Substitutions in a nanobody against a NIPSNAP family protein

This site posed a problem of mixed chemistry. The target, a NIPSNAP family protein from the Terrabacteria group, presented a strand with backbone available for hydrogen bonding, a loop carrying a tryptophan, and a helical face with both acidic and basic side chains. A nanobody had to cover the nonpolar patches without stranding the polar groups among them. Nothing here was measured: both the structures and the outcomes came from computational prediction.

The target sequence was: MVYELRVYRCMPGRKADVLTRFRDHTMGFFRKHGIHVVGFWETAVGELDELTYITRYESWEDREKKWGAFQADPEWHRVREKSHERGWLVEHIRTALLTATDFSPKV

The starting nanobody was: QVQLVESGGGVVQPGRSLRLSCAASGSISSIITMGWYRQAPGKQRELVASIYVGNGYTNYADSVKGRFTISRDNSKNTMYLQMNSLKPEDTAVYYCYAYVTLRGSGGWITERAYWGQGTQVTVSS

Structure prediction before any mutation:
Amino acid sequence: MVYELRVYRCMPGRKADVLTRFRDHTMGFFRKHGIHVVGFWETAVGELDELTYITRYESWEDREKKWGAFQADPEWHRVREKSHERGWLVEHIRTALLTATDFSPKV
Amino acid sequence: QVQLVESGGGVVQPGRSLRLSCAASGSISSIITMGWYRQAPGKQRELVASIYVGNGYTNYADSVKGRFTISRDNSKNTMYLQMNSLKPEDTAVYYCYAYVTLRGSGGWITERAYWGQGTQVTVSS
């Protein structure tokens, strides 16, 4: 099992639109492409324009396959482009690929 | 740290063609997507065309399908937009973008879009 941490830095004033796109669209595409989500979090104290989530895959190869299929999905491209009609949503995304320690709870 | 340079814009008569190019340079680990947006005065910026680098999948705005073709140099961080049968409605500033991964602050792998300064395309008689 490998995990990917993704931390979105949203453009000023655009976090609600990012959350709406995840709620209404992105989660459906994750299910379509077999991408398991561990969870989504907003920063309560710290940088407030952030959305953080973790996905899980069987291996790095499994991640490349599933995430690649998701990114190549033409319906996702249409949704993403529509979400940018009033400007770009996300300044950048920081990512890290993680493996569990032997003491980590199963998630 | 990443720069995008557009070229190929200009003024042309209706029915003529232009070819835009966009070269990405700098500290890039990989390119995920490249593409073109355009913005006409008084209008919102709109997608024109994009290409997903992983498998070459392309996406086009309905208004340009069949007239415009996006492509990439196989060996390079350079893409092109061939614009045929140009119409006055195609008049806009064209911006290339590249959605990339790179080593960011603190050693994180970062996904980020970079944008060119834009190149003017004017289609008028």

Numbering runs sequentially along each chain, with no antibody scheme. Initially, the binder's CDR3 paired with the target strand at I93 and T95, while its CDR2 rested against target Q71, A72 and P74. Every substitution was in the binder, and each trial was compared with the parent sequence, the best design up to that point.

In the first trial, N55L with W108Y was predicted to bind far more weakly than the parent sequence. W108 in CDR3 had covered target L5, R94, T95 and A96, whereas tyrosine reached only R94. In CDR2, N55 had grazed target A72, and leucine found no stable partner. The smaller ring at 108 was the likelier cause, though the two changes were not separated.

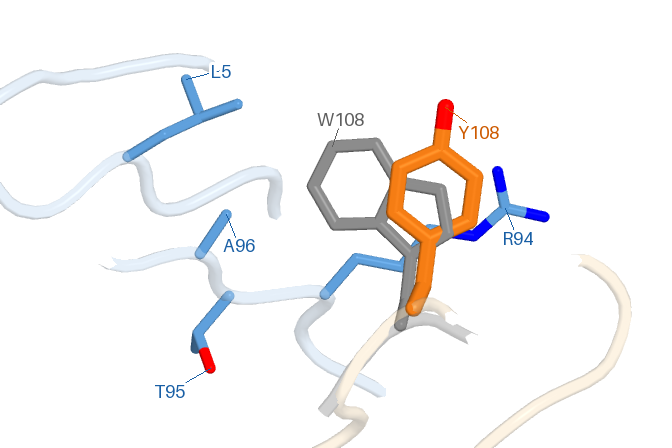
W108Y beside target L5, R94, T95 and A96, with the old side chain gray, the new one orange and target residues blue. Each close-up shows one of several predicted models, with close polar atoms joined by dashes; the discussion ignores those that don't recur across predictions.

With Y52M, the binder was expected to bind about as well as before. This CDR2 tyrosine had lain against target Q71 and A72, and methionine lay against A72 and H77. A flexible nonpolar chain apparently offered an even trade, and tyrosine was retained.

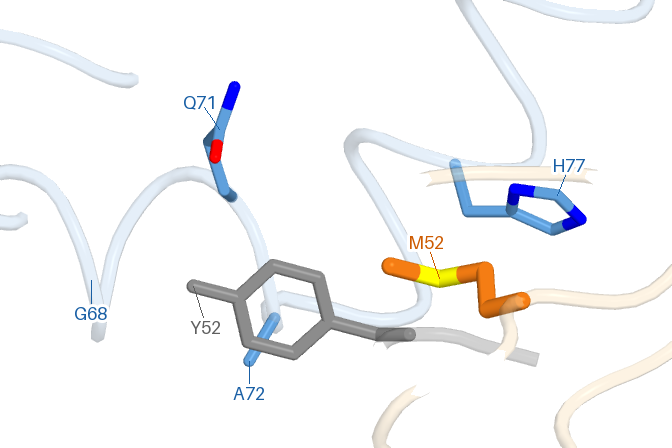
Y52M with target Q71, A72 and H77.

For I32V with Y52W, the computed verdict was unfavorable. Position 32 in CDR1 only brushed target Q71 with either residue. Tryptophan left Q71 and A72 to pack against target H77 and R80 and hydrogen-bond to E81, and further hydrogen bonds formed from binder Y37, L47 and S50. These gains did not explain the decline.

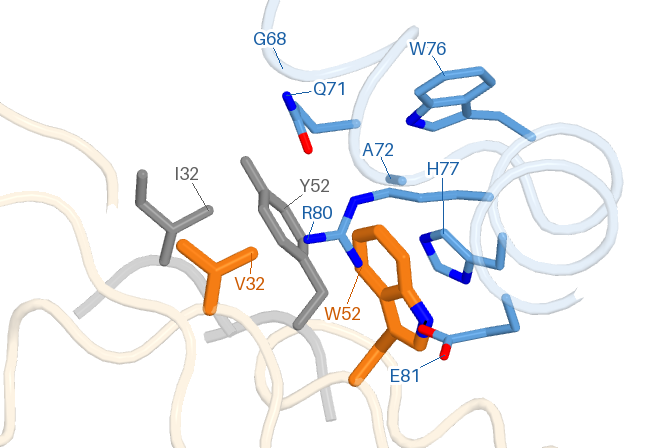
Y52W and I32V with target Q71, A72, H77, R80 and E81.

The predicted affinity of the I32S, Y57K and T110Y variant fell far behind the parent's. Binder I32 had skimmed target Q71, Y57 in CDR2 had rested on P74, and T110 in CDR3 on H92. The variant could not be placed reliably on the target, so its contacts and the substitution responsible remained unknown.

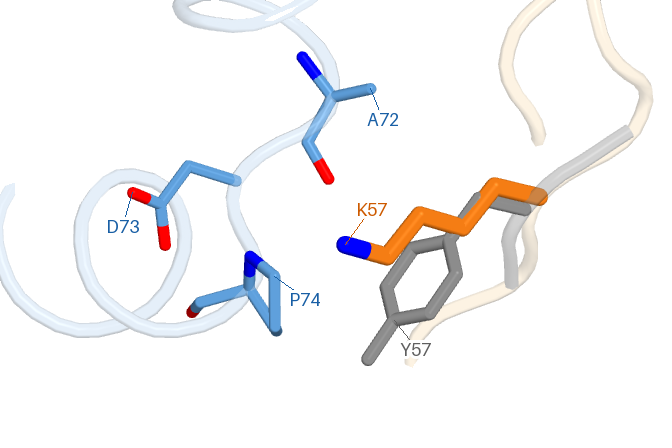
Y57K near target A72, D73 and P74, with the variant laid onto the earlier design's pose.

The prediction placed S29L above the parent sequence, and it was carried forward. Neither serine nor leucine at this CDR1 position made lasting contact with the target. An effect on the loop's conformation was conceivable, but the interface offered no explanation.

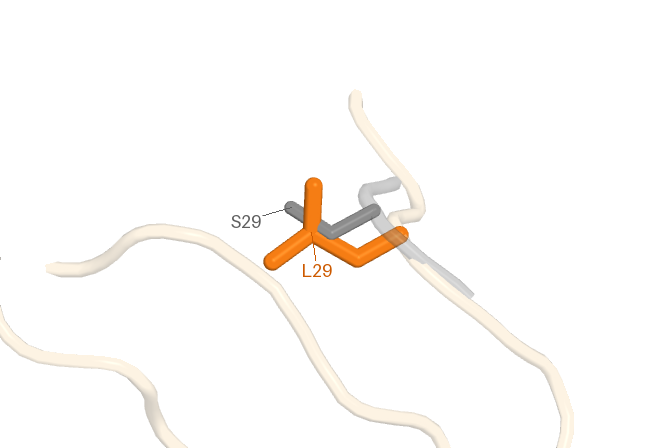
S29L, with no target residue close enough to be drawn.

With I109Q and A113M, both in CDR3, modelled binding became much weaker. Glutamine kept the main-chain pairing with target T95 but lost a second hydrogen bond to it. Methionine packed against target W88, as alanine had, and CDR2 contacts shifted. Isoleucine's branched side chain favors an extended backbone and may have steadied the pairing, although the bulkier residue at 113 could also have been at fault.

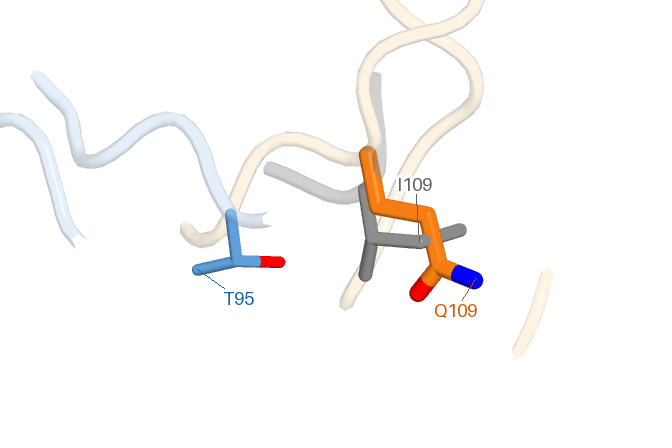
I109Q beside target T95.

For S50P with T101I, the predicted verdict was favorable, and both entered the parent sequence. Proline in CDR2 packed against target E81, where serine had made no steady contact, while position 101 in CDR3 remained without a partner. The framework also engaged: binder Y37 hydrogen-bonded to the backbone of target H84 and touched G87, and L47 formed a main-chain hydrogen bond with E85. Proline may have helped seat this face, but it was never tested alone.

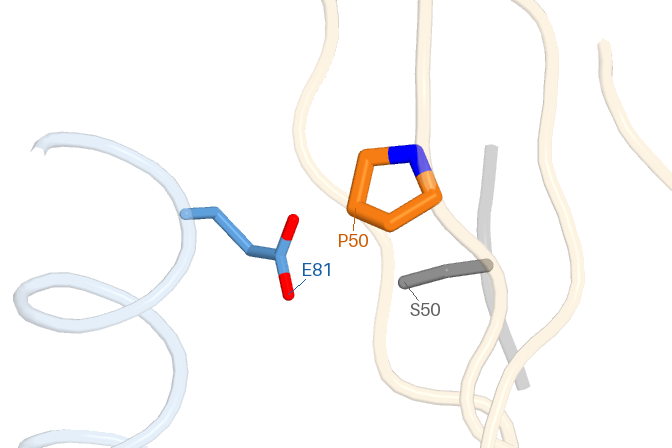
S50P beside target E81.

The computed affinity of the I32H, W108Y and E111R variant came out far behind. In CDR3, E111 had formed a salt bridge with target R6. Arginine preserved the backbone pairing with target I93 but brought a positive charge close to R6 and R63. Tyrosine at 108 again gave up most of the tryptophan's patch, and histidine at 32 only grazed target Q71 and R80. Charge repulsion and lost packing probably both contributed.

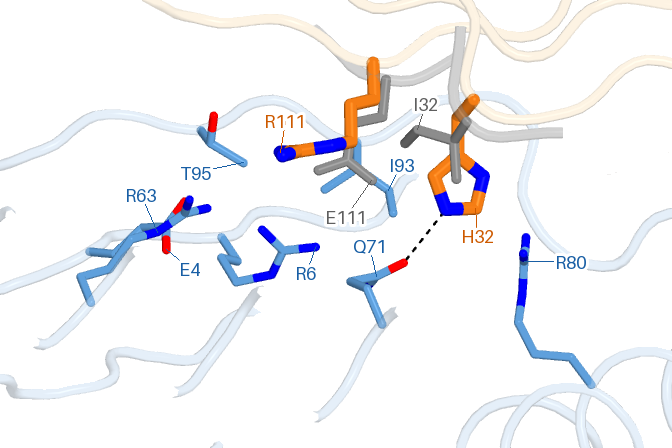
E111R and I32H with target R6, R63, Q71, R80 and I93.

Y99M with R112K, both in CDR3, was predicted to rank far below the parent sequence. Y99 had packed against target R80 and W88, and methionine kept only W88. Lysine stayed against target H92 but lacked the arginine's hydrogen bond to it. Binder L47 and Y52 also lost hydrogen bonds to the helix, suggesting that the disturbance had spread.

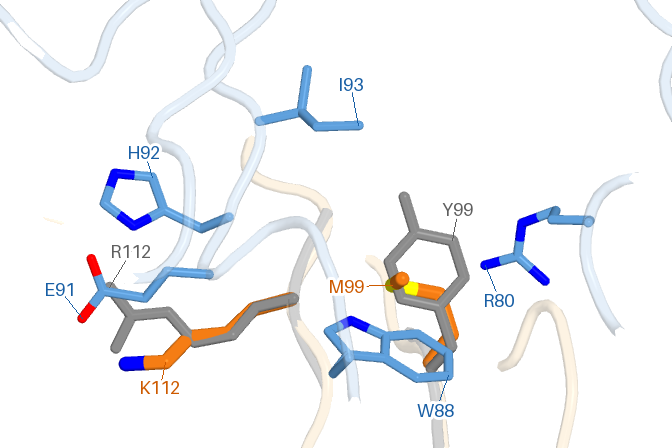
R112K and Y99M with target R80, W88, E91 and H92.

With Y57Q, Y99A and R112L, the binder was expected to bind far worse, and it adopted a different pose. Glutamine lost the tyrosine's packing on target P74 and H77, alanine at 99 retained W88 but not R80, and leucine touched H92 without being able to hydrogen-bond through its side chain. Two rings and a charge had gone together, so no single loss could be blamed.

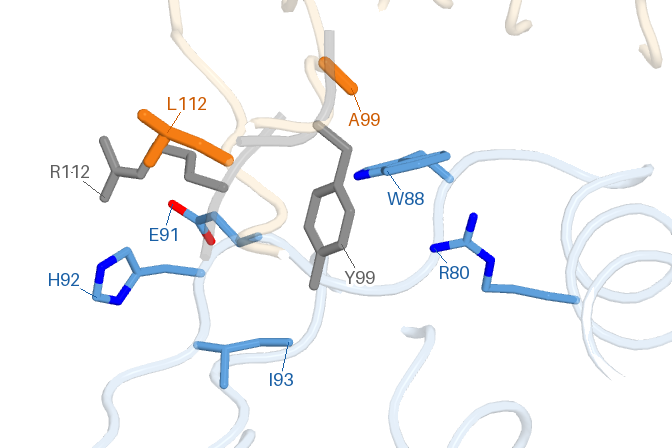
R112L and Y99A with target R80, W88, E91 and H92.

For Y99L alone, the modelled verdict was unfavorable. Leucine gave up the tyrosine's packing against target R80 and W88, only skimming Q71 and R80 in an altered pose. This suggested that hydrophobicity was insufficient here and that a flat ring helped position the binder.

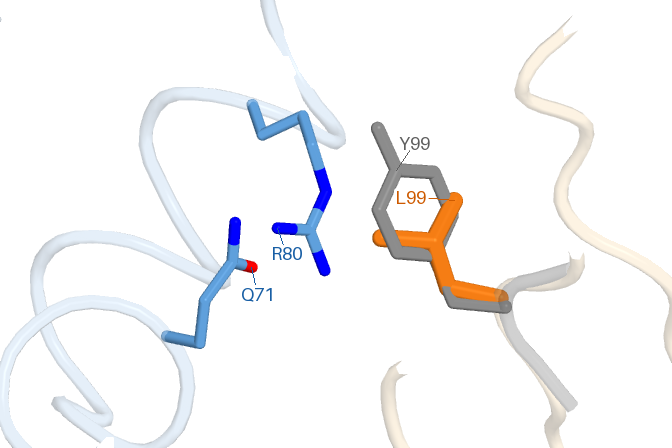
Y99L near target Q71 and R80, with the old binder laid onto the new pose.

The predicted affinity of the T33E, N55D and Y99F variant came out ahead, making it the parent sequence. In CDR1, T33 had scarcely reached target R80, whereas the longer, acidic glutamate formed a salt bridge with it and packed against W88. Position 55 exchanged a hydrogen bond to the backbone of target A72 for one to H77. Phenylalanine kept a ring against W88 but lost the R80 contact, so the tyrosine's hydroxyl appeared dispensable in this combination.

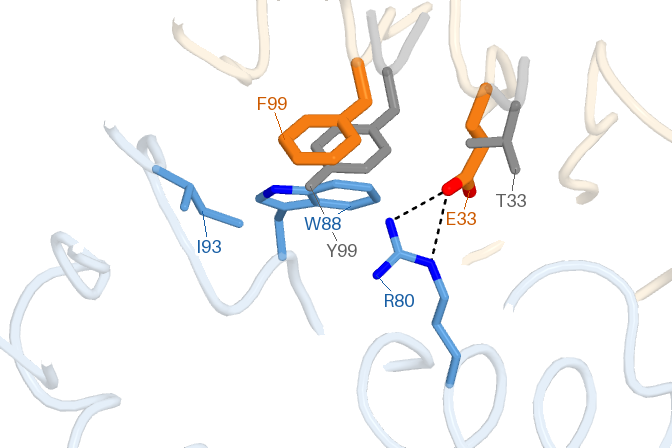
Y99F and T33E with target R80, W88 and I93.

The prediction put Y52E, Y97L and R112K below the parent sequence. Glutamate kept contact with target H77 and replaced the tyrosine's packing and hydrogen bond at R80 with a salt bridge. Leucine at 97 in CDR3 still touched target W88. Lysine retained the salt bridge to target E91 that R112 was making, but again lost the H92 hydrogen bond. Binder Y37 also released target H84. The added ion pair evidently did not offset the combined changes.

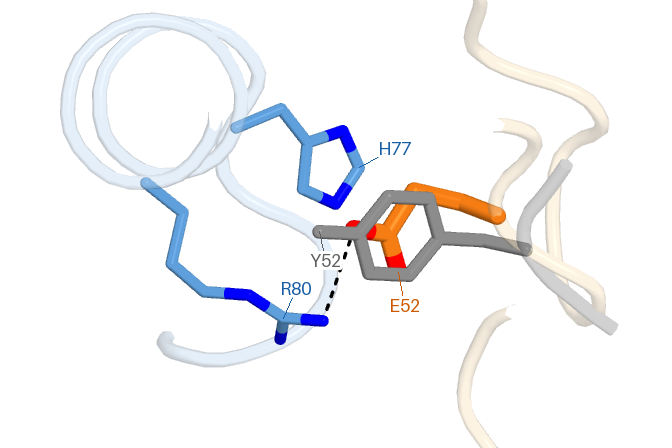
Y52E with target H77 and R80.

With E33T, G54A and D55N, computed binding weakened. The two reversions removed the salt bridge to target R80 and moved the hydrogen bond from H77 back to A72, and binder L47 lost its hold on target H84 and E85. Position 54 in CDR2 had no steady partner either way. The result supported the value of the two acids, although the alanine might have strained the loop.

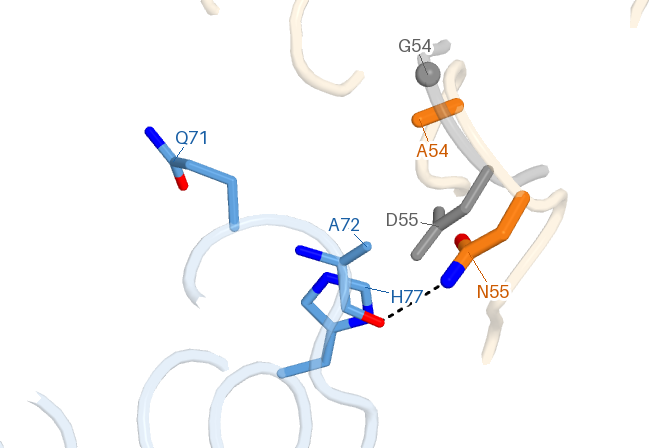
D55N and G54A with target Q71, A72 and H77.

For E33D, N59R and Y97L, the predicted verdict was unfavorable. Aspartate kept the salt bridge to target R80 but, being one methylene shorter, no longer packed against W88. In CDR2, N59 had hydrogen-bonded to target E81; arginine formed a salt bridge there but also approached the like charge of R78. Leucine at 97 stayed on W88. Lost packing and repulsion were both plausible causes.

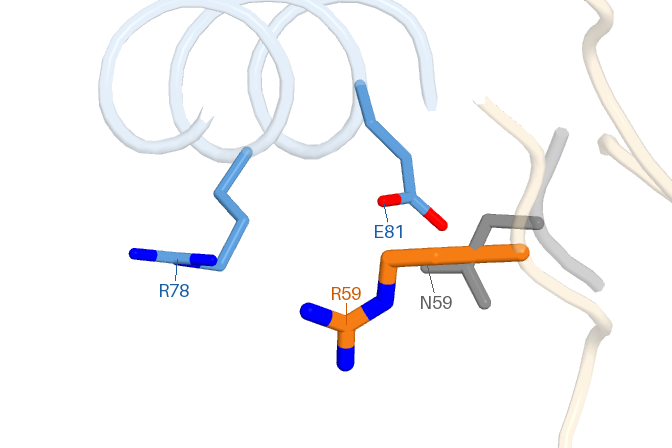
N59R with target R78 and E81.

The modelled affinity of the E33A and T110D variant came out behind. Aspartate at 110 kept the threonine's packing on target H92 and added a hydrogen bond to it and a salt bridge with R94. Alanine at 33, however, lost both R80 and W88. That loss probably outweighed the gains, leaving the merit of T110D alone unresolved.

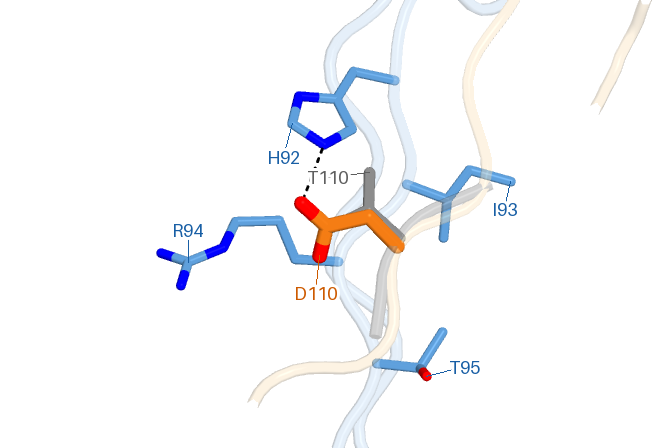
T110D with target H92 and R94.

F99I with W108F was predicted to rank far below the parent sequence. Isoleucine still touched target W88, but without an aromatic face. Phenylalanine at 108 kept target R94 and A96 and lost L5 and T95. Both changes echoed earlier losses at these positions, though their shares could not be separated.

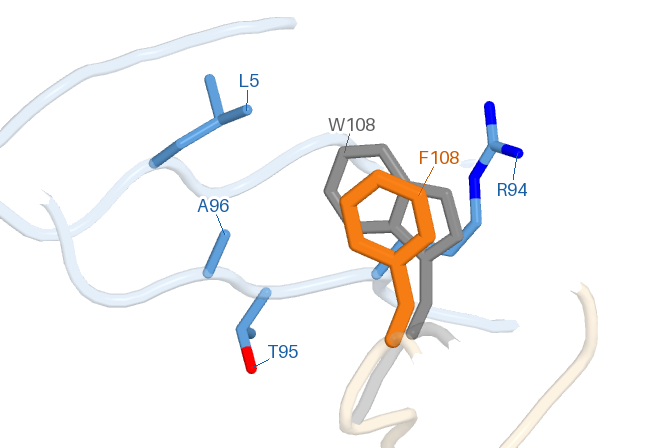
W108F with target L5, R94, T95 and A96.

The best design was therefore the one from the twelfth trial, carrying S29L, T33E, S50P, N55D, Y99F and T101I. Its interface was modelled with confidence, and its predicted binding was far better than that of the starting nanobody.

Its sequence was: QVQLVESGGGVVQPGRSLRLSCAASGSILSIIEMGWYRQAPGKQRELVAPIYVGDGYTNYADSVKGRFTISRDNSKNTMYLQMNSLKPEDTAVYYCYAFVILRGSGGWITERAYWGQGTQVTVSS

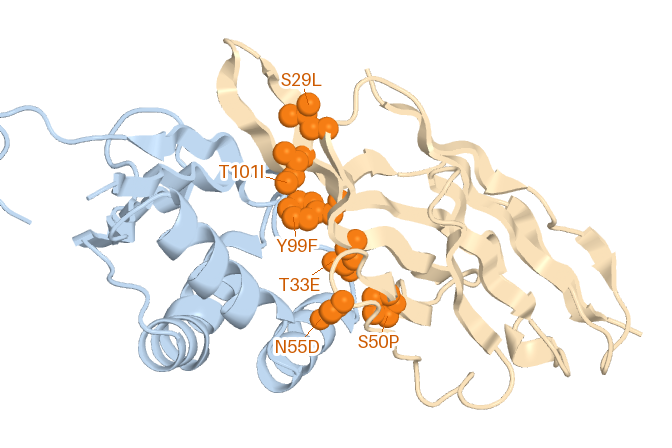
The final complex, with the target pale blue, the binder pale orange and side chains that differ from the start as orange spheres.

Along the target strand, the predictions favored a CDR3 with its backbone paired to I93 and T95. It carried tryptophan at 108 to span target L5 and R94 through A96, isoleucine at 109, an acid at 111 facing R6, and arginine at 112 to engage both E91 and H92. Around target W88, they favored an aromatic ring at binder 99, supported by Y97, A113 and W115.

Along the helix, they favored glutamate at 33, long enough to reach both target R80 and W88. Binder Y52, D55, Y57 and N59 supplied packing and hydrogen bonds to target H77, R80 and E81, while framework Y37 and L47 held the backbone of H84 and E85. Binder L29, P50 and I101 accompanied predicted gains, though only L29 was tested alone.

The predictions argued against smaller rings at 108, nonaromatic residues at 99, shorter side chains at 33, replacement of R112, and positive charges near target R6, R63 or R78. Most of that evidence came from combined substitutions, in which a new salt bridge often failed to make up for packing lost elsewhere.